# Shaping a minibinder against acyl carrier protein

The target is acyl carrier protein from Phyllobacteriaceae.

Target sequence: MNAIDNARRIVAEATHTPLDQLPEEAGVDTLESWDSIAHVNIILAVEEASQTQLTPEAIVSIVSVRTIAEILDGKTGSND

Starting binder sequence: KKSFFDSLSPAEQEVLLILAPFLQKLKERLRSMKKGKIKDKKERKKEMKKVAKEAFKEFVEEYGFDFVDEEDDDSIGDALELFFSLFRALVA

Structure prediction before any mutation:
Amino acid sequence: MNAIDNARRIVAEATHTPLDQLPEEAGVDTLESWDSIAHVNIILAVEEASQTQLTPEAIVSIVSVRTIAEILDGKTGSND
Amino acid sequence: KKSFFDSLSPAEQEVLLILAPFLQKLKERLRSMKKGKIKDKKERKKEMKKVAKEAFKEFVEEYGFDFVDEEDDDSIGDALELFFSLFRALVA
């Protein structure tokens, strides 16, 4: 499973949104169901999937399926 | 290296860095709740909302925000949603 598909599944579960409605640009600005609780559930799922602890900057940089996928690929969001 | 956070002005970054500690506090509370005994989905959803309000109330007390009526449960929920809406507005 690639990082985009993994990110879509994380968002789908946290926001209760069907996978076919979650393109990579789907995010906090397009999904009203992405509230504070959903955001934190996404953070928890991302930390489990990446086996890392997200920095404060990463926590507030998770804004879309694409940004989650970038973290899962190890490209952004972690200070070690 | 270009993240959403890095694209913001310093003033906007400061606002989000106040939000991040709250989200970390909520994260710890929800992680602990998942280890609990609540199996019913309806009760779990209700408990998650309660935990979120409690975490926000503690955050407000630590940072000294006076605009929130901590004794009014609806006021706490409204303030939490308003605070998160600032984050959403910066993304849009």
């Amino acid at each position: 499973m690639n990082a985009i598909d993994n990110a879509r599944r994380i968002v789908a579960e946290a926001t209760h949104t069907p996978l076919d409605q979650l393109p990579e640009e789907a995010g906090v600005d397009t999904l009203e169901s992405w509230d504070s609780i959903a955001h934190v559930n996404i953070i928890l799922a991302v930390e489990e999937a990446s086996q890392t602890q997200l920095t404060p900057e990463a926590i507030v940089s998770i804004v879309s399926v694409r940004t989650i996928a970038e973290i899962l690929d190890g490209k952004t969001g972690s200070n070690d | 290296k270009k993240s959403f956070f890095d694209s913001l002005s310093p003033a906007e970054q400061e606002v989000l860095l106040i939000l991040a500690p709250f989200l970390q506090k909520l994260k710890e509370r929800l992680r602990s709740m998942k280890k609990g005994k609540i199996k019913d989905k309806k009760e779990r959803k209700k408990e998650m909302k309660k935990v979120a309000k409690e975490a926000f109330k503690e955050f407000v007390e630590e940072y000294g925000f006076d605009f929130v009526d901590e004794e009014d449960d609806d006021s706490i929920g409204d303030a939490l949603e308003l605070f998160f809406s600032l984050f959403r507005a910066l993304v849009a």

All structures and outcomes here are computed rather than measured, with each effect derived by comparing predicted interfaces.

## Binder helix 3 and the target loop

The first mutant is F5K+F84W+R88K. Binder F5 touches target E57 and makes a backbone hydrogen bond to target S61, while binder F84 lies against target V28, W34, D35, S36 and H39. Binder R88 hydrogen-bonds to the target backbone at V28, L31 and W34. Predicted binding is about the same, so the starting design remains the running best.

The new W84 hydrogen-bonds to the backbone of target W34, and binder K34 gains a bond to target N41, but K5 and K88 lose their predecessors' hydrogen bonds. Gains and losses may cancel.

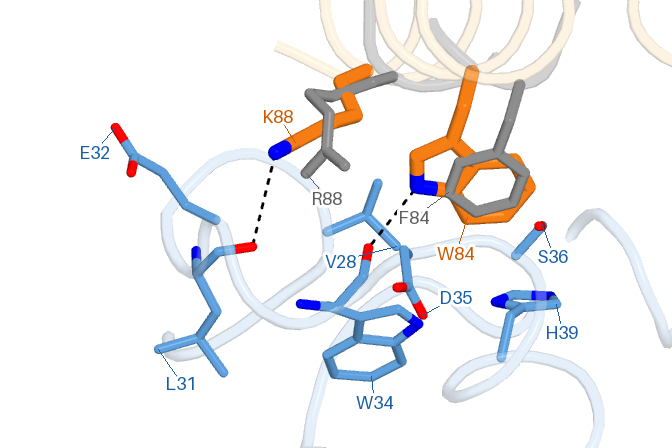
F84W+R88K near target V28, L31, W34 and H39, with old side chains in gray, new ones in orange and target residues in blue. Throughout, dashed lines are the polar contacts of just the one model drawn; a bond that most other predictions lack is treated as absent in the text.

K45R+F84W+F87Y pairs the same tryptophan with changes at binder K45, which has no steady target contact, and F87, which touches target V28, H39, V60 and V63. This mutant is predicted to bind better and becomes the running best.

W84 again bonds to the backbone of target W34, Y87 bonds to that of target V60, and R45 makes no steady contact. Both rings offer a hydrogen-bond donor that phenylalanine lacks, which probably helps, although no substitution is isolated.

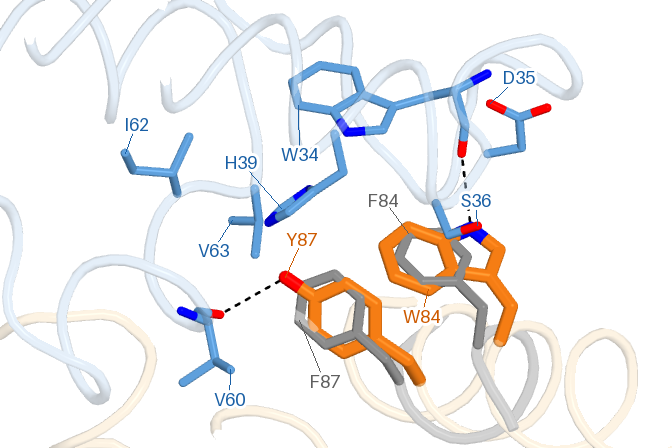
F87Y+F84W beside target W34, S36, H39 and V60.

R88W+V91S replaces the arginine that bonds to the target loop and a valine that starts out against target V28, D29 and V63. The modelled interface deteriorates sharply, and the pair is dropped. No reliable pose emerges. Tryptophan cannot reproduce arginine's spread of donors toward backbone carbonyls, and serine offers less nonpolar surface, so either could contribute.

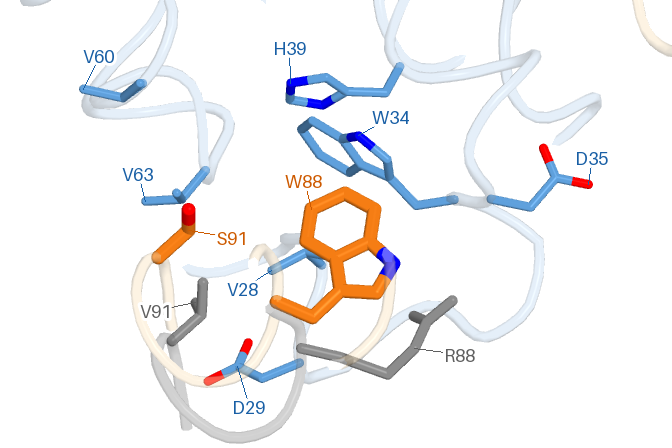
R88W+V91S with target V28, D29, W34 and V63.

## Binder helix 1 and its neighbours

In L26Y+K34F, the old binder leucine touches target S36 and V40, and the lysine grazes target N41 and L44. The pair is predicted to diminish binding and is not kept. Y26 meets target I37 and V40, while F34 finds no steady partner. Binder L23 loses target H39 and binder A52 loses target I37, suggesting that the added bulk disturbs nearby packing.

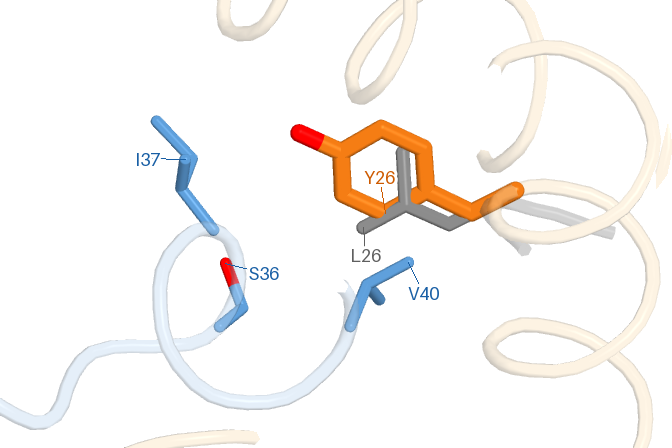
L26Y beside target S36, I37 and V40.

L17Y+A20P+K27Y alters binder L17, which brushes target E57, and A20, which rests on target P56. It also replaces binder K27, which lies along target V40 and L44 and forms a salt bridge with target E47. The mutant is predicted to bind far worse and is discarded. Its placement is uncertain, but tyrosine cannot keep the salt bridge, and proline may distort the helix.

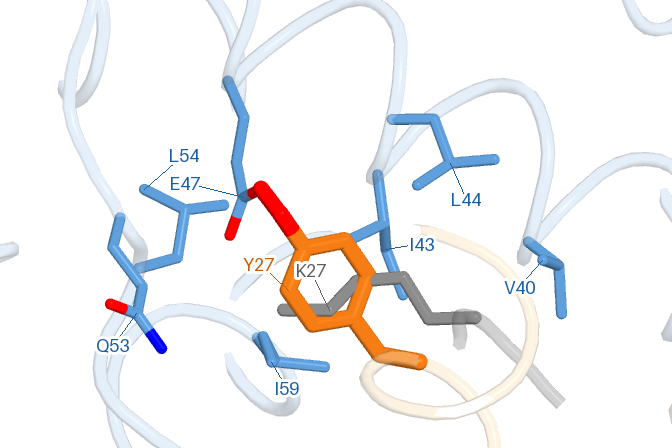
K27Y among target V40, I43, L44 and E47.

F4M+L16I+K27Q+R45N changes that lysine again, along with binder F4 (on target S61 and V63), L16 (on target V60) and R45 (no steady contact). Predicted binding falls steeply, and the running best stands. The model gives no trustworthy arrangement. Losing the positive charge at binder position 27 is a suspect shared with the previous mutant, though both carry other changes.

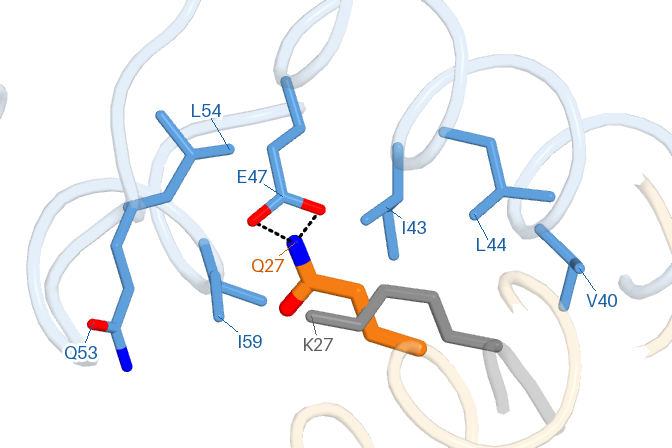
K27Q with target V40, L44 and E47.

K1S+K34R changes binder K1, which has no steady partner, and K34, in slight contact with target N41 and L44. The modelled interface improves, and both substitutions are carried forward. R34 settles against target L44, and binder R88 adds contact with target E32. Arginine's longer reach may suit this position, although a contribution from S1 cannot be excluded.

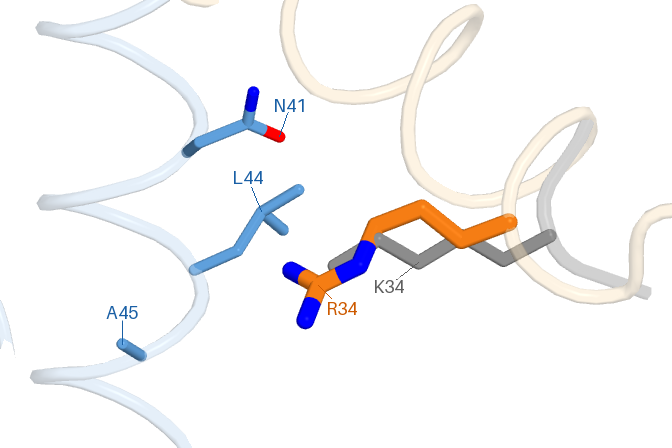
K34R near target N41, L44 and A45.

## The target helix from S36 to E47

L17H+W84L+Y87T changes the leucine near target E57 and the two binder rings that touch target H39 and bond to the backbone at target W34 and V60. It is predicted to bind far worse and is set aside.

H17 still only skims target E57. L84 retains nearby packing and T87 touches target V63, but their hydrogen bonds are gone. The binder shifts, and its L23 loses target H39 and I59. The rings probably help fix its orientation.

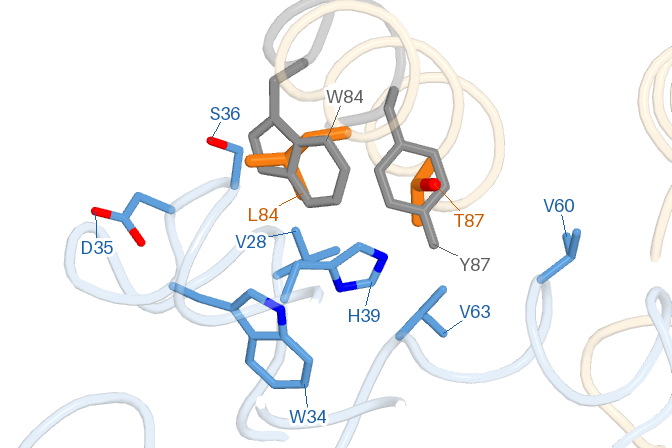
W84L+Y87T with target W34, H39, V60 and V63.

L16F+L30V+A52E replaces binder residues that touch target V60, V40 and I37, respectively. The modelled interface is essentially no better or worse, so none is adopted. Each new residue keeps the old partner, while V30 adds target L44 and E52 hydrogen-bonds to target S36. The extra contacts bring no evident benefit, perhaps because partly burying a glutamate has a cost.

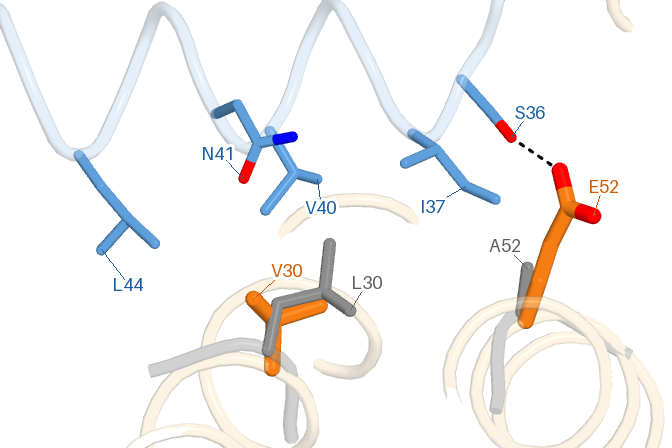
L30V+A52E near target S36, I37, V40 and L44.

K27R+L30Y exchanges the lysine paired with target E47 and the leucine on target V40. The combination is predicted to diminish binding greatly and is rejected. R27 keeps the salt bridge and bonds to the backbone of target L54, and Y30 touches target I37 and V40. However, binder F22 and L26 lose target S36, and binder R88 loses a backbone bond to target E32. Larger side chains may gain local contacts at the expense of the wider fit.

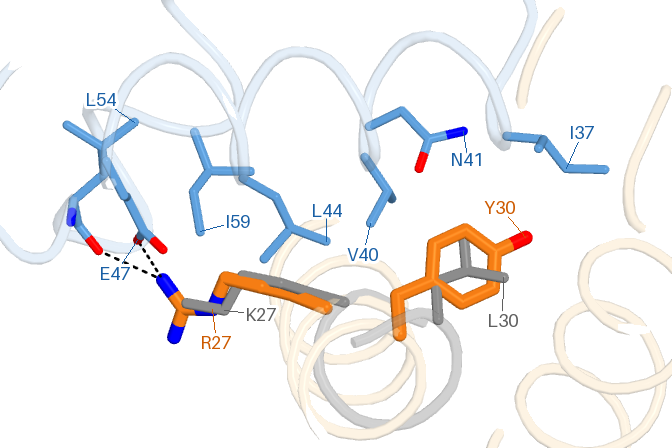
K27R+L30Y beside target I37, V40, E47 and L54.

L17V+R31Y changes the leucine at the edge of target E57 and binder R31, which touches target L44 and forms a salt bridge with target E47. Predicted binding is worse, and the running best is unchanged. V17 has no steady contact, and Y31 keeps only target L44. Binder F22 loses target S36, and binder R88 loses target E32. These wider losses may matter as well as the missing charge.

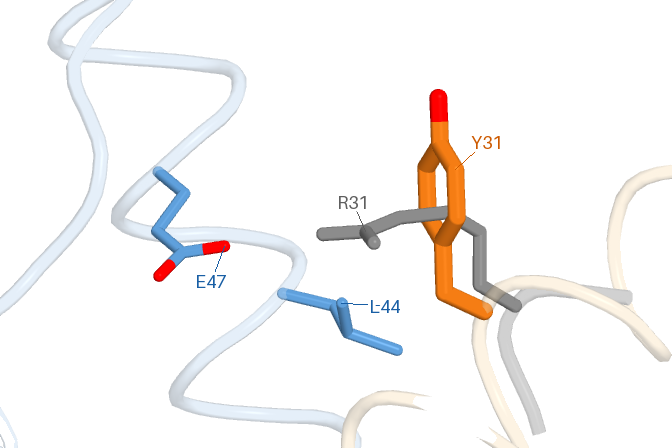
R31Y with target L44 and E47.

## Contacts across the binder's helices

L17Y+L30F+L80A+Y87Q alters binder L17 and L80, in light contact with target E57 and S36, respectively, and binder L30, on target V40. It also replaces Y87, which touches target V28 and H39 and bonds to target V60. The modelled interface deteriorates greatly, and nothing is kept. With no dependable pose, the cause is open, but losing the tyrosine ring and crowding position 30 are both plausible.

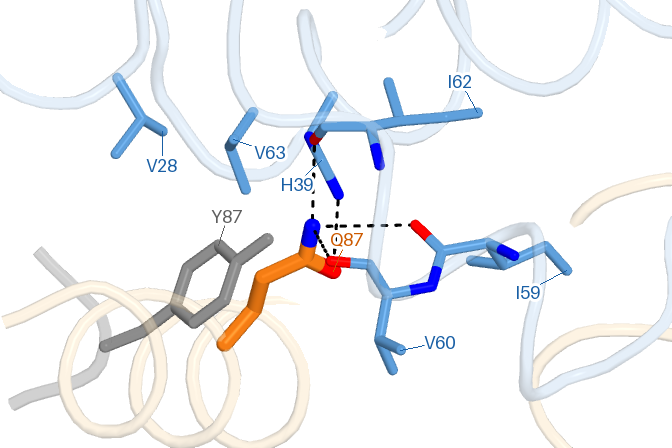
Y87Q among target V28, H39, V60 and V63.

L26G+R31M replaces the leucine against target S36 and V40 and the arginine against target L44 and E47. This mutant is predicted to bind far worse and is dropped. The model cannot place it with confidence. Glycine removes a packing side chain and tends to loosen helices, while methionine removes a charge, and their effects cannot be separated here.

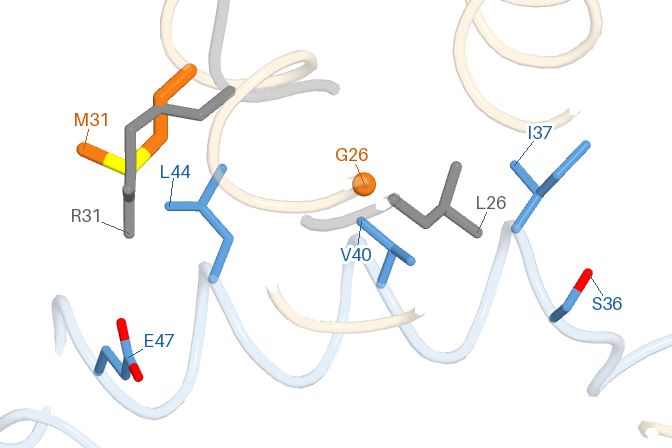
L26G+R31M near target S36, V40, L44 and E47.

In F4Y+L80W+A92K, the old phenylalanine touches target V63, while the leucine and alanine just reach target S36 and D29, respectively. Predicted binding drops sharply, so the running best stays. No clear binding geometry remains to explain why. One possibility is that tryptophan is too bulky for the space beside target S36.

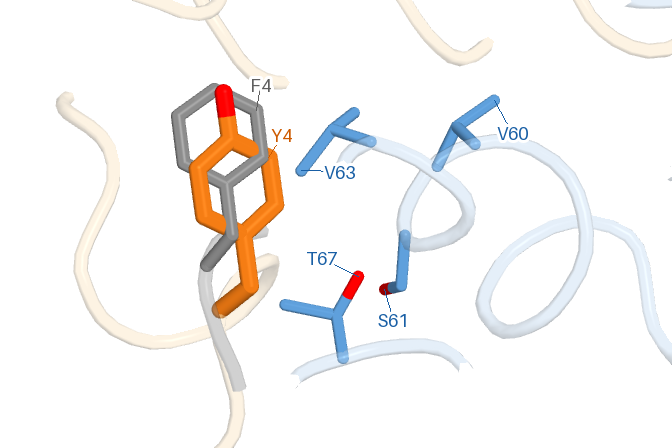
F4Y beside target V60, S61 and V63.

L23I+R88L changes binder L23, against target H39 and I59, and R88, now bonded to the target backbone at V28, L31, E32 and W34. The pair is predicted to diminish binding severely and is discarded. New contacts cannot be assigned reliably, but a leucine side chain cannot make those hydrogen bonds. Isoleucine's different branching may matter too, since the mutant containing R88K loses the arginine's bonds without an overall decline.

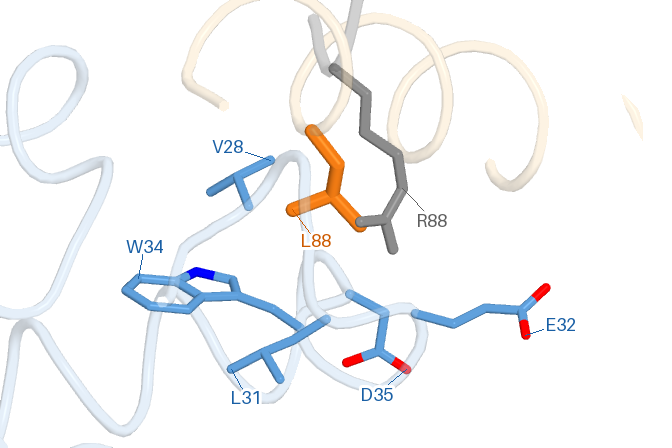
R88L, laid onto the earlier design's pose, with target V28, L31, E32 and W34.

## Around target I37, V40 and L44

L8R+L30I+R31K changes binder L8, which lacks a steady contact, L30, on target V40, and R31, on target L44 and E47. The mutant is predicted to bind better and becomes the running best.

R8 has no steady partner, I30 keeps target V40, and K31 keeps target L44 without the salt bridge. Binder F5 regains its backbone bond to target S61. The bridge from position 31 thus appears dispensable, although the local contacts do not explain the gain.

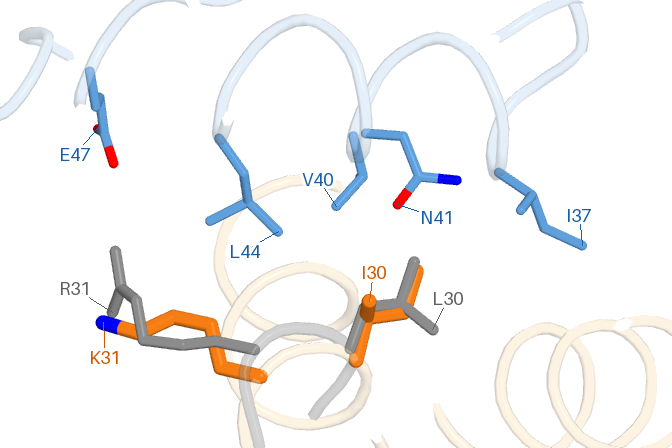
L30I+R31K with target V40, L44 and E47.

M48E+E71D replaces a binder methionine on target I37 and a loop glutamate with no steady target contact. The pair is predicted to boost binding, and both are retained. E48 still touches target I37, D71 makes no lasting contact, and binder Q24 loses target I59. Glutamate's methylene groups can preserve some packing, but these contacts offer no clear reason for the improvement.

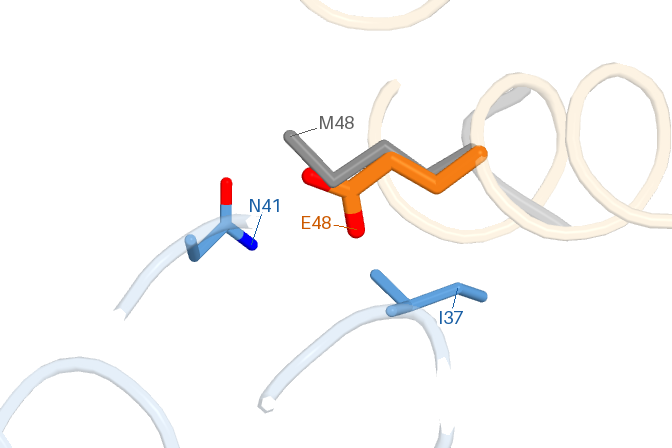
M48E beside target I37 and N41.

L16F+L19V+E48R changes two binder leucines on target V60 and the new glutamate on target I37. The modelled interface deteriorates sharply, and the mutant is set aside. All keep their partners, and binder L26 and V91 even gain target I37 and V28, respectively. The contacts leave the result unexplained, though charge reversal or a poorer fit around target V60 could be responsible.

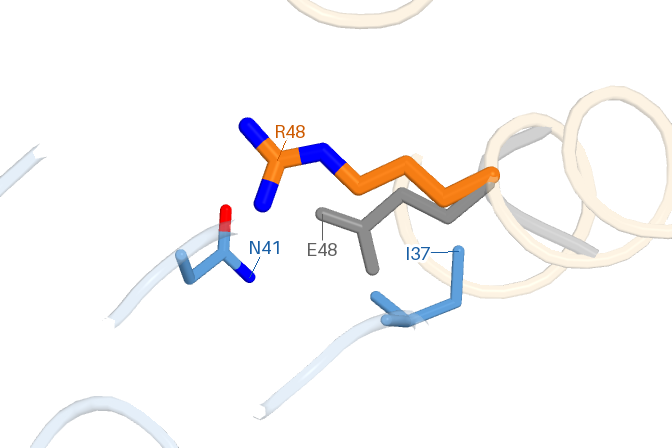
E48R beside target I37 and N41.

P21K+R44L+D66P+L80I changes three binder residues without steady target contacts, plus L80, which grazes target S36. The modelled interface improves, making this the running best. I80 remains in slight contact, and the other three still have no steady partner. Elsewhere, binder F5 and Y87 gain packing against target V60, and binder L17 against target E57. Removing a proline from helix 1 may help indirectly, but that change is not isolated.

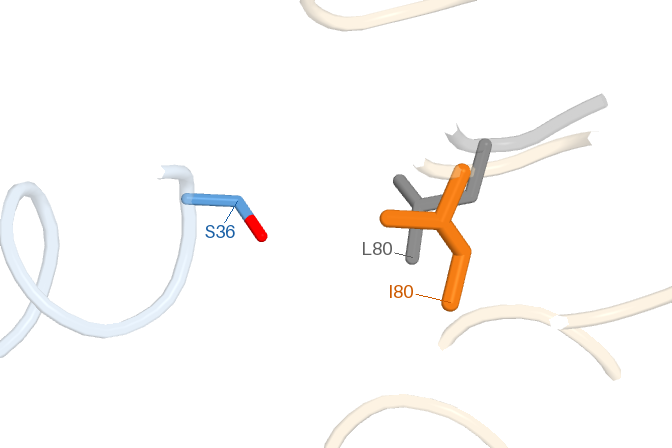
L80I next to target S36.

## The interface as a whole

That mutant is the overall best and is predicted to bind far better than the start, with a confidently modelled interface. It carries K1S+L8R+P21K+L30I+R31K+K34R+R44L+K45R+M48E+D66P+E71D+L80I+F84W+F87Y.

Final binder sequence: SKSFFDSRSPAEQEVLLILAKFLQKLKERIKSMRKGKIKDKKELRKEEKKVAKEAFKEFVEEYGFPFVDEDDDDSIGDAIELFWSLYRALVA

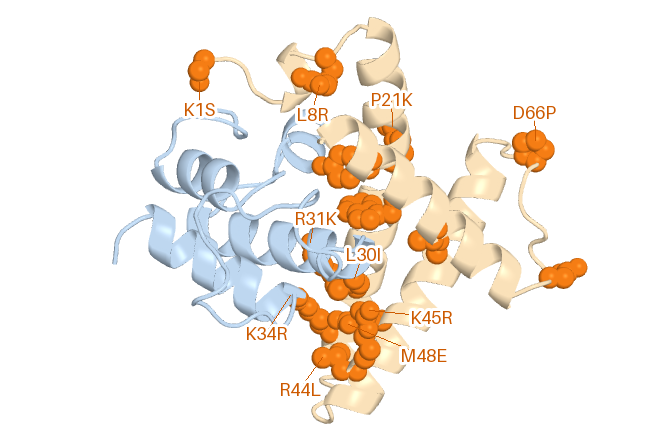
The final complex, with the target in pale blue, the binder in pale orange and side chains that differ from the start as orange spheres.

The predictions favor a binder that combines nonpolar packing with hydrogen bonds to the target's backbone. On binder helix 3, this means aromatic donors, W84 and Y87, beside target H39, and R88 facing the target loop from V28 to W34. Binder F4, F5, L16, L19, A20 and L23 supply nonpolar cover for the target stretch from P56 to V63, while medium aliphatic side chains at binder positions 26 and 30 suit target V40.

Among charged residues, the predictions favor binder K27 opposite target E47, with lysine sufficient at binder position 31 against target L44. In the final model, binder R34 and E48 also hydrogen-bond to target N41, and binder R45 forms a salt bridge with target D35.

The binder changes to avoid, all inferred from combined substitutions, are aromatic rings at 26, 30, 31 or 34, proline or glycine at helix 1 contact positions, replacement of K27, small side chains at 84 and 87, and hydrophobic residues at 88. Added contacts alone do not assure better predicted binding, especially when they come at the cost of existing ones.